# Supplementary Note: Sequential Mutations in a Nanobody Against an Actinomycete Peptidyl-Prolyl Isomerase

The target is a peptidyl-prolyl cis-trans isomerase from Actinomycetes.

Target sequence: MSRRTASRALIAVALSVSLAACGSDDGADSPDSSPSAAATEVTTDLSEKPEVPASDDPAPDELVIDDVVVGDGAEAVTGSTADVKYVGAFYESGEEFDSSWSGGADETIPVPLGAGRVIPGFEQGIEGMKVGGRRMITIPSDLGYGPEGSPPVIPGDATLVFVMDLVEVTP

Starting nanobody, with residues in both chains numbered sequentially: QVQLVETGGGLVQPGGSLRLSCTASGFNFNVLKMTWYRQAPGKQRELVAVINYNGDTINYTDSVRGRFTISRDNTKNMVYLQMNSLKPEDTAVYYCNVLLLGSWGQGTQVTVSS

Modelled complex:
Amino acid sequence: MSRRTASRALIAVALSVSLAACGSDDGADSPDSSPSAAATEVTTDLSEKPEVPASDDPAPDELVIDDVVVGDGAEAVTGSTADVKYVGAFYESGEEFDSSWSGGADETIPVPLGAGRVIPGFEQGIEGMKVGGRRMITIPSDLGYGPEGSPPVIPGDATLVFVMDLVEVTP
Amino acid sequence: QVQLVETGGGLVQPGGSLRLSCTASGFNFNVLKMTWYRQAPGKQRELVAVINYNGDTINYTDSVRGRFTISRDNTKNMVYLQMNSLKPEDTAVYYCNVLLLGSWGQGTQVTVSS
């Protein structure tokens, strides 16, 4: 039976809770579904060829998908063929390196999803789109052309941006 | 399915000529730029020639300008590379491609040797 008189401890005045009382912590759960600032600069007029904005932000290391227009039609899924229009550009500069729009506003390319015919980030970015949609897809180099690139057009370690319109899905 | 198949390579003497063909299927190539590349042993793949969708814009790398001619026949989904005045430094495997494709074909070997 040990009797020890509790020594009085000075309670440290930790009133600096007001310093951590950032009143902005209430409702700090922000949704991840907000489009990027760059995606809001892309035209929602599907009759216009989109332009990719330049970005000073650090390039992402994972695939980023931003819906510019959410379509109402059939969904693009693995095993289907997606007819798309696209513009491909470099992330930092926004400079176009390729486009389906060269043949006119109505020209599309068929992309068989899951077939591995195009760079992986392009296929992955189409998955889940609905016909009538426009999507901005930022592709890190490991889902694009990797450290080797496709010189001389695509340098190694390039982060790419595609703006894609889904025109039709064929199961 | 998408396929790009290169043919027409071979062994030729310096100063000779070859015509390469690229047969494309499973794609509407009429809306796309088509490109010839080459890769010499121990070198990186390099651009040789580019032709836009309708054939009215054509670019060549400097080392082949005036000797090589790229052309296309959209009714047959074919792209060609006419190579004249061939030099030993033109020895390479030649590929056609569309930039969006994530893989390369087998290519066709061109060897310029006396």
């Amino acid at each position: 039976m040990s009797r020890r008189t509790a020594s009085r401890a000075l309670i440290a005045v930790a009133l600096s809770v007001s310093l951590a009382a950032c009143g902005s912590d209430d409702g700090a759960d922000s949704p991840d579904s907000s489009p990027s600032a760059a995606a809001t600069e892309v035209t929602t007029d599907l009759s216009e060829k989109p332009e990719v904005p330049a970005s000073d932000d650090p390039a992402p290391d994972e695939l980023v998908i931003d819906d510019v227009v959410v379509g109402d039609g059939a969904e693009a899924v693995t095993g289907s063929t997606a007819d798309v229009k696209y513009v491909g550009a470099f992330y930092e500069s926004g400079e176009e390196f390729d486009s389906s729009w060269s043949g006119g506003a109505d020209e599309t390319i068929p992309v068989p999803l899951g077939a591995g015919r195009v760079i992986p980030g392009f296929e992955q970015g189409i998955e889940g789109m609905k016909v009538g949609g426009r999507r901005m897809i930022t592709i890190p180099s490991d889902l694009g052309y990797g450290p080797e690139g496709s010189p001389p057009v695509i340098p190694g370690d390039a982060t790419l941006v595609f703006v894609m319109d889904l025109v039709e899905v064929t199961p | 399915q998408v396929q790009l198949v290169e043919t027409g390579g071979g062994l030729v003497q310096p100063g000779g000529s070859l015509r390469l063909s690229c047969t494309a299927s499973g794609f509407n190539f009429n809306v796309l730029k088509m490109t010839w590349y080459r890769q010499a042993p121990g070198k990186q793949r390099e651009l040789v020639a580019v032709i836009n969708y309708n054939g009215d814009t054509i670019n060549y790398t400097d080392s082949v300008r005036g000797r090589f001619t790229i052309s296309r026949d959209n009714t047959k989904n074919m792209v060609y590379l006419q190579m004249n005045s061939l030099k030993p430094e033109d020895t390479a495997v030649y590929y056609c491609n569309v930039l969006l494709l994530g893989s390369w074909g087998q290519g066709t070997q061109v060897t310029v040797s006396s």

Binding was never measured here; both the structures and the effects described are the output of a computational prediction model.

## Design 1: F27H

Introduced into the starting nanobody, F27H is predicted to produce no net change in binding to the target. Phe27, in CDR1, packs against target Pro110; His27 makes only marginal contact with target Arg117. Nearby, binder Val31 shifts from target Glu107 to Pro110, and binder Lys33 gains a salt bridge with target Asp98. These new contacts may offset the lost aromatic packing. The starting nanobody remains the parent.

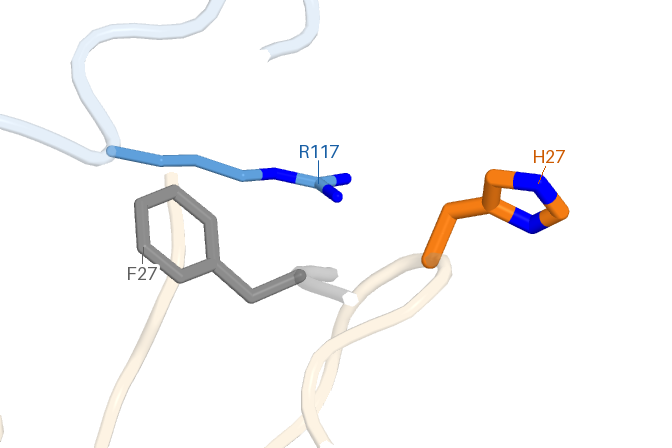
Close-up of F27H, with the old binder laid onto the new pose: old side chain gray, new one orange, target Arg117 blue. Each close-up shows one of several predicted models, with close polar atoms joined by dashes; a bond that most other predictions lack is treated as absent in the text.

## Design 2: Y53S, I58A and G102T

Should Y53S, I58A and G102T be made together, recognition of the target is predicted to improve by a large margin. In CDR2, Tyr53 hydrogen-bonds to the backbone of target Ser102 and packs on Ser102 and Gly103, whereas Ser53 hardly reaches Ser102. Position 58, also in CDR2, has no steady target contact before or after. In CDR3, Gly102 offers only a backbone hydrogen bond with target Arg117. Thr102 keeps it, adds side-chain hydrogen bonds to the backbone of Gly116, Arg117 and Val118, and packs on Val118 and Ile119. Threonine's small side chain, part polar and part nonpolar, plausibly suits this strip, but the three mutations are not separated here. This design becomes the parent.

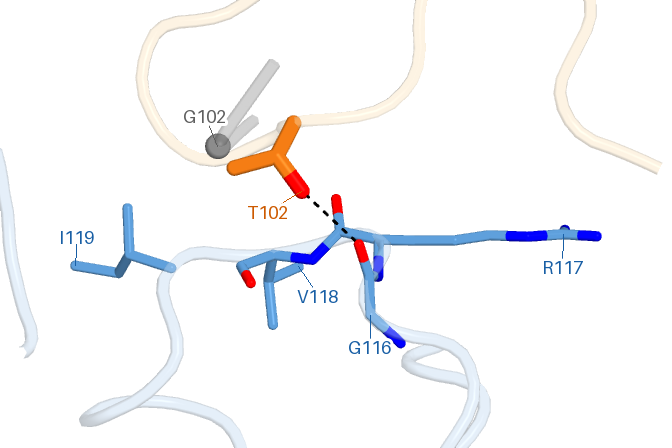
Close-up of G102T with target residues Gly116, Arg117, Val118 and Ile119.

## Design 3: F27L, S53N and L100F

Following F27L, S53N and L100F, the binder–target complex is predicted to show impaired binding. Leu27 loses the packing of Phe27 on target Ile109 and Pro110. Asn53, by contrast, gains packing and a side-chain hydrogen bond to the backbone of target Ser102. In CDR3, Leu100 packs on target Tyr86, Val118, Ile119, Phe122 and Phe162; Phe100 retains Tyr86 and Val118, adds Ile109 and loses the other three. The larger aromatic ring may fit this pocket less well, though the loss cannot be assigned to one mutation. The parent is unchanged.

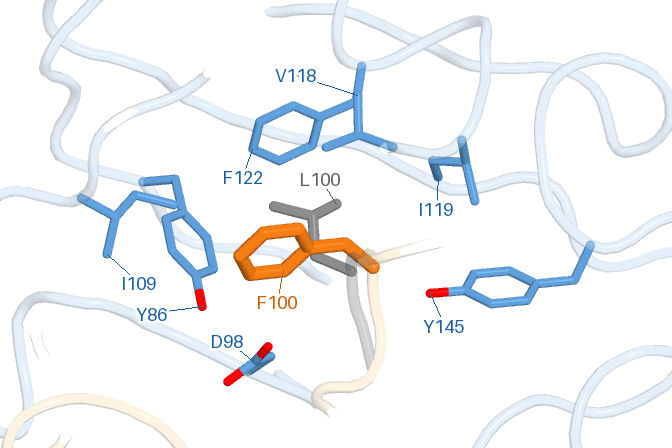
Close-up of L100F with target residues including Tyr86, Ile109, Val118, Ile119 and Phe122.

## Design 4: T102I

In this binder, T102I is predicted to reduce binding severely. Ile102 still packs on target Gly116, Arg117 and Val118 and keeps the backbone hydrogen bond with Arg117. It cannot, however, make the side-chain hydrogen bonds that Thr102 forms with the backbone of all three residues. The neighboring binder Leu100 also loses its backbone hydrogen bond with target Ile119. Since the packing is largely kept, the missing polar group is the likeliest cause. Thr102 stays in the parent.

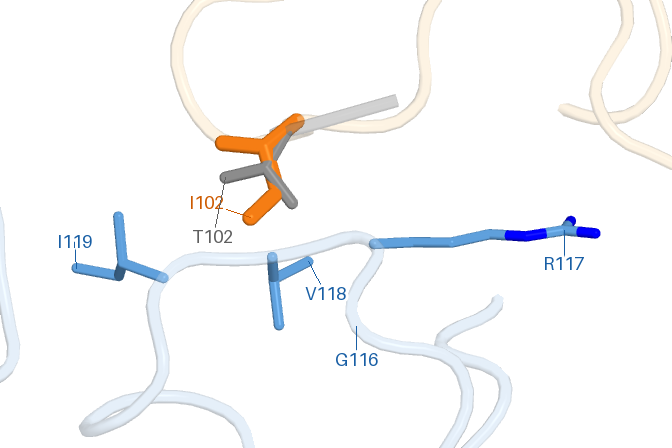
Close-up of T102I with target residues Gly116, Arg117, Val118 and Ile119.

## Design 5: A58I

Introduced into the parent, A58I is predicted to produce a loss in binding to the target. The mutation restores the starting residue in CDR2, so it suggests that Ala58 contributes to the advantage of the present parent. Neither side chain steadily touches the target, and any effect must be indirect. Elsewhere, binder Tyr37 loses a hydrogen bond to target Ser150, Phe27 loses packing on Ile109, and Leu100 loses its backbone bond with Ile119, while Leu99 gains packing on Phe97 and Ile154. The bulkier isoleucine may disturb the binder's own packing, but the contacts do not establish this. Ala58 is retained.

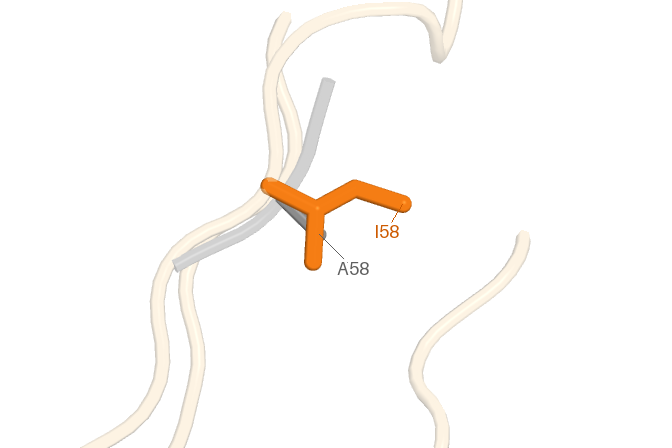
Close-up of A58I, with the old binder laid onto the new pose and no target residue near enough to be drawn.

## Design 6: V31Q

Should V31Q be made, recognition of the target is predicted to deteriorate sharply. Val31, in CDR1, packs on target Ser100, Gly103 and Glu107; Gln31 keeps only Glu107. Binder Phe27 also loses contact with target Ile109, and Leu99 with Asp98. A longer, polar side chain appears to be a poor substitute for compact, nonpolar valine at this position. The parent keeps Val31.

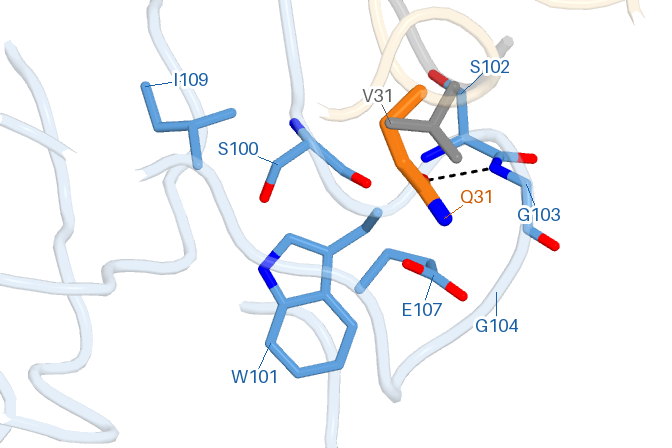
Close-up of V31Q with target residues including Ser100, Gly103, Glu107 and Ile109.

## Design 7: L32F and S53H

Following L32F and S53H, the binder–target complex is predicted to show improved binding. Leu32, in CDR1, packs on target Ser100 and Ile109; Phe32 holds both and adds Tyr86. In CDR2, His53 packs on target Ser102, which Ser53 hardly reaches. Binder Val2 and Leu101 also gain contacts, with Ile109 and Pro110 for the former and Ile109 for the latter, although backbone hydrogen bonds from Leu99 and Leu100 disappear. Greater aromatic surface at both positions is a reasonable explanation, with the individual shares unknown. Both mutations pass into the parent.

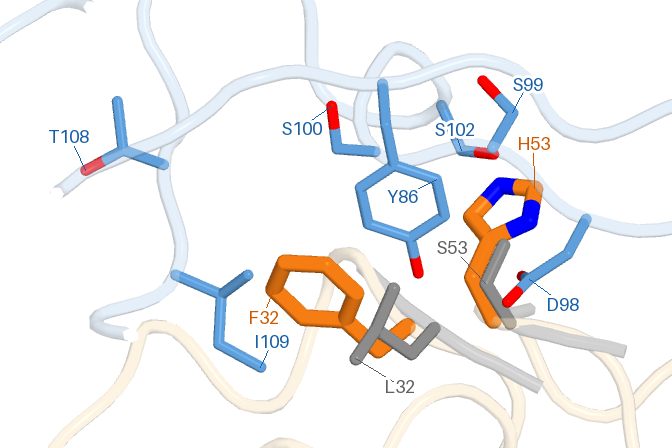
Close-up of L32F and S53H with target residues including Tyr86, Ser100, Ser102 and Ile109.

## Design 8: F32R, L99R and L101I

In this binder, F32R, L99R and L101I together are predicted to reduce binding drastically. In the parent, Phe32 packs on target Tyr86, Ser100 and Ile109, Leu99 in CDR3 on Asp98 and Val153, and Leu101 on Ile109. With the mutations, the model finds no reliable placement of the binder, so the new contacts cannot be read. Placing two charged arginines among largely nonpolar contacts is a probable cause; the part played by L101I is unknown. None of the three is carried forward.

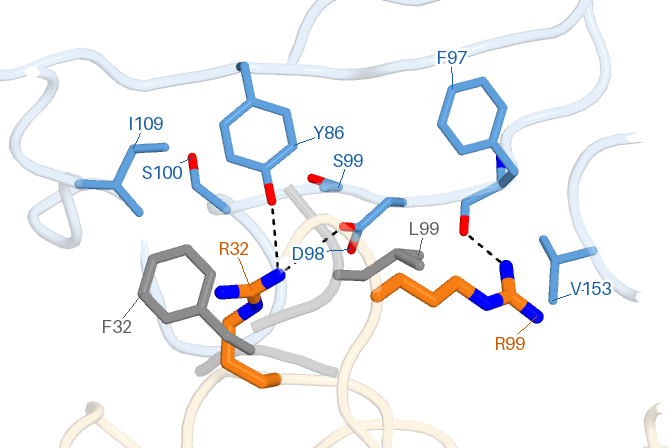
Close-up of F32R and L99R with target residues including Tyr86, Asp98, Ile109 and Val153.

## Design 9: F32Y and V98I

Introduced into the parent, F32Y and V98I are predicted to produce a large loss in binding to the target. Tyr32 keeps the packing of Phe32 on target Tyr86, Ser100 and Ile109. In CDR3, Val98 packs on Ile109, but Ile98 only grazes it. Binder Val2 loses Ile109 and Pro110, and Asn59 loses Pro152; Leu99 gains a backbone hydrogen bond to Tyr145. The added hydroxyl at position 32 may be unwelcome in a nonpolar setting, but the contacts do not fully account for so large an effect. The parent stands.

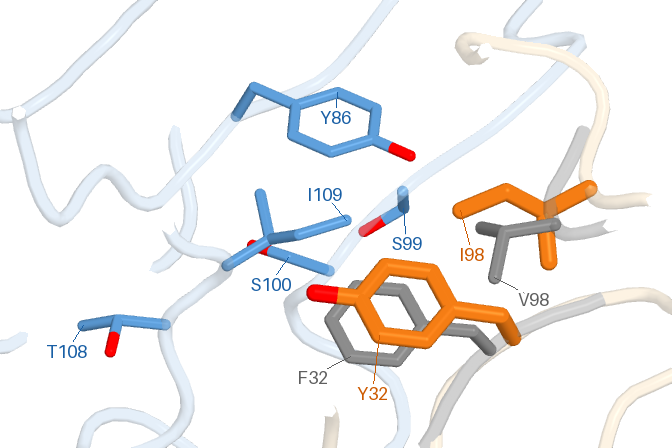
Close-up of F32Y and V98I with target residues including Tyr86, Ser100 and Ile109.

## Design 10: L101Y

Should L101Y be made, recognition of the target is predicted to improve. Leu101, in CDR3, packs only on target Ile109. Tyr101 retains that contact, extends to Arg117 and Val118, and hydrogen-bonds through its side chain to the backbone of Pro110. Tyrosine's combination of a broad ring and a polar hydroxyl plausibly explains the gain, which outweighs the loss of one Thr102 hydrogen bond, to Gly116, and of Val2 packing on Ile109. Tyr101 enters the parent.

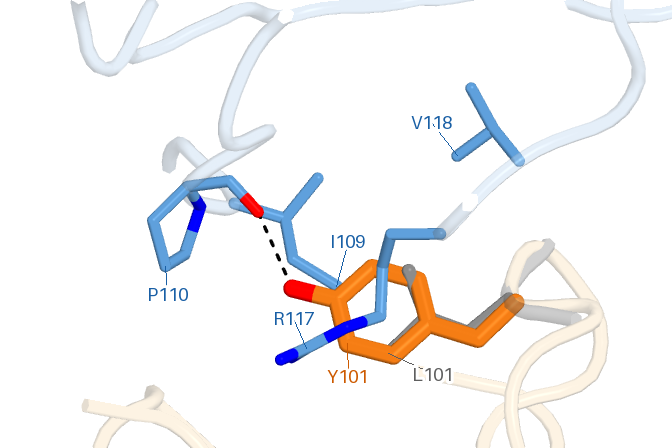
Close-up of L101Y with target residues Ile109, Pro110, Arg117 and Val118.

## Design 11: L99V, Y101F and T102H

Following L99V, Y101F and T102H, the binder–target complex is predicted to show severely impaired binding. Val99 keeps target Asp98 and Val153 and adds Phe97 and a backbone hydrogen bond to Tyr145. Phe101 retains only Val118, losing Ile109, Arg117 and the hydrogen bond to Pro110. His102 packs more widely than Thr102, but its backbone bond with Arg117 is gone. The reduced contacts at position 101 are the clearest deficit, though three mutations are mixed here. The parent is unchanged.

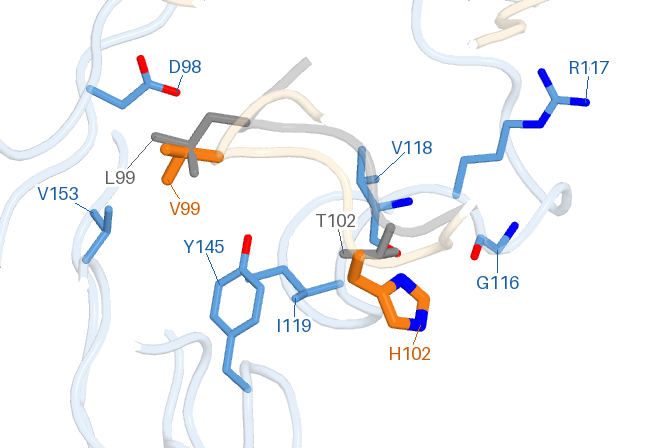
Close-up of L99V and T102H with target residues including Asp98, Arg117, Val118 and Val153.

## Design 12: F32Y, H53F and L99V

In this binder, F32Y, H53F and L99V together are predicted to reduce binding drastically. The parent residues pack on target Tyr86, Ser100 and Ile109 (Phe32), Ser102 (His53), and Asp98 and Val153 (Leu99). The model gives no dependable pose for the mutant, so its contacts offer no explanation and no single mutation can be blamed. All three parent residues are retained.

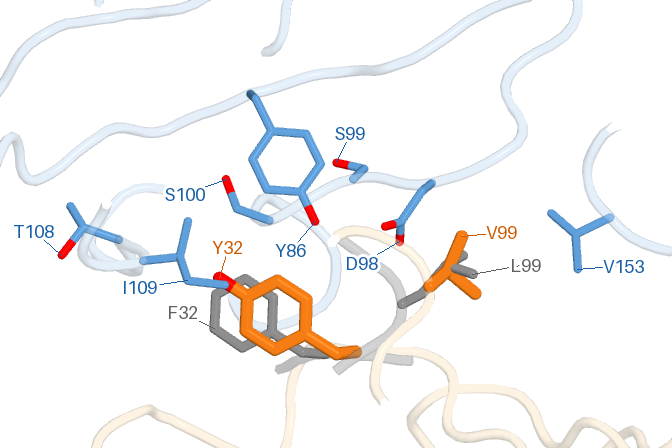
Close-up of F32Y and L99V with target residues including Tyr86, Asp98, Ile109 and Val153.

## Design 13: V31A, F32L and Y101L

Introduced into the parent, V31A, F32L and Y101L are predicted to produce a loss in binding to the target. Ala31 gives up target Ser100 but keeps Glu107; Leu32 gives up Ile109 but keeps Tyr86 and Ser100. Leu101 only skims Ile109, Arg117 and Val118 and lacks the hydrogen bond to Pro110. Binder Leu47 gains Ser150 and Pro151, evidently without full compensation. Smaller side chains at all three positions probably leave less buried surface, in unknown proportions. The parent remains in place.

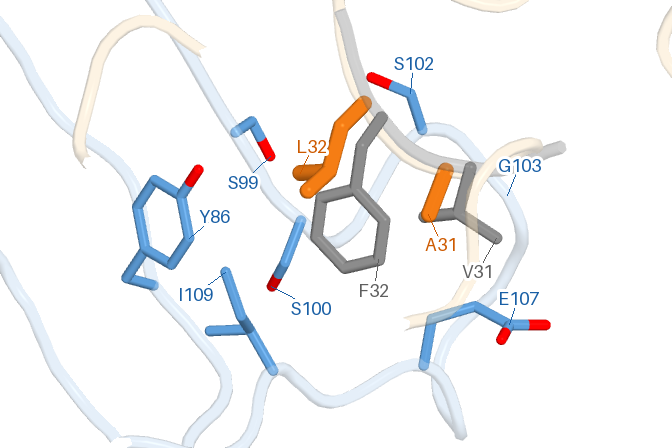
Close-up of V31A and F32L with target residues including Tyr86, Ser100, Glu107 and Ile109.

## Design 14: H53Y and Y101N

Should H53Y and Y101N be made, recognition of the target is predicted to deteriorate. Tyr53 packs on target Ser102, as His53 does, and adds Gly103. Asn101 barely meets Arg117, forfeiting the packing on Ile109 and Val118 and the hydrogen bond to Pro110. Asparagine is polar but lacks an aromatic ring, which may explain the loss, although H53Y is not tested alone. Neither mutation is kept.

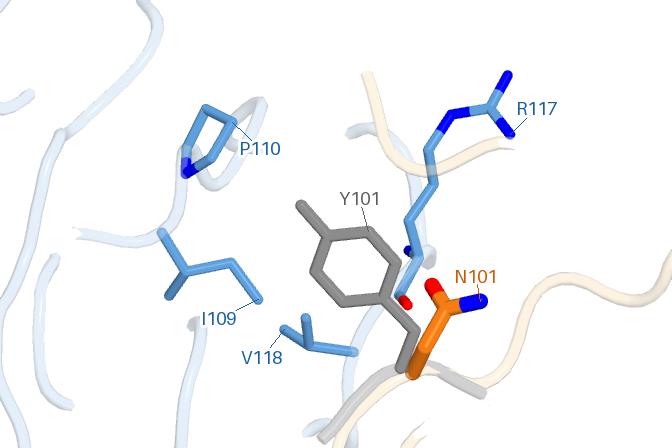
Close-up of Y101N with target residues Ile109, Pro110, Arg117 and Val118.

## Design 15: Y101F

Following Y101F, the binder–target complex is predicted to show severely impaired binding. Phe101 packs only on target Val118; contact with Ile109 and Arg117 is lost, as is the side-chain hydrogen bond to the backbone of Pro110. Binder Phe32 also loses Ser100, while Leu99 and Leu100 regain backbone hydrogen bonds to Tyr145 and Ile119. Because the two side chains differ only by a hydroxyl, that group appears to matter greatly. Tyr101 is retained.

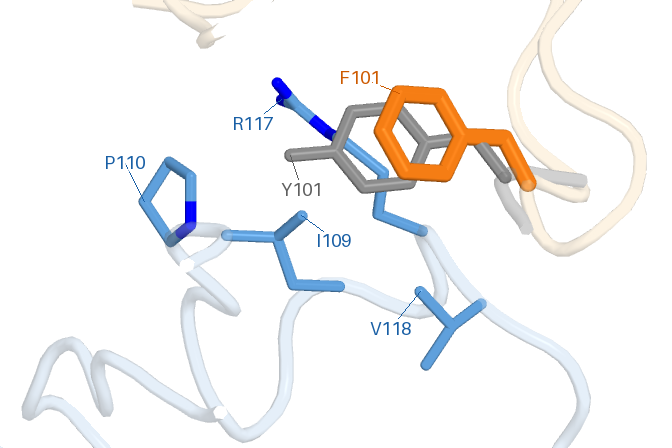
Close-up of Y101F with target residues Ile109, Pro110, Arg117 and Val118.

## Final design

The best design is the parent established by L101Y. Relative to the starting nanobody it carries L32F, Y53H, I58A, L101Y and G102T, and its predicted binding is far better.

Final sequence: QVQLVETGGGLVQPGGSLRLSCTASGFNFNVFKMTWYRQAPGKQRELVAVINHNGDTANYTDSVRGRFTISRDNTKNMVYLQMNSLKPEDTAVYYCNVLLYTSWGQGTQVTVSS

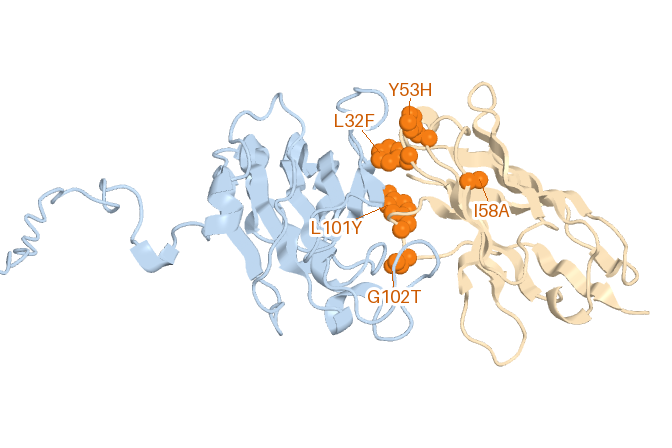
The whole final complex, target pale blue and binder pale orange, with side chains that differ from the start shown as orange spheres.

## What this target favors in a binder

The predictions place the center of the interface in CDR3. Position 101 favors tyrosine, which joins an aromatic ring to a hydroxyl: removing the hydroxyl alone is very costly, and leucine is weaker. Position 102 favors threonine, whose side chain hydrogen-bonds to the target backbone around Arg117 and Val118; isoleucine shows that packing alone does not suffice. Leu100 fills a nonpolar pocket lined by target Tyr86, Val118, Phe122 and Phe162, and phenylalanine there appears only in a weaker combination.

In CDR1, position 31 favors a compact nonpolar side chain, and glutamine is strongly disfavored. Position 32 seems to prefer phenylalanine beside target Tyr86 and Ile109, although every test there included other mutations. In CDR2, histidine at position 53 belongs to the best design, but its own contribution is unresolved. Alanine is favored over isoleucine at position 58 despite touching nothing on the target, a reminder that residues outside the contact surface can matter.

The predictions advise against arginine in the nonpolar region around positions 32 and 99, and against giving up the polar groups of Tyr101 and Thr102 for purely nonpolar side chains.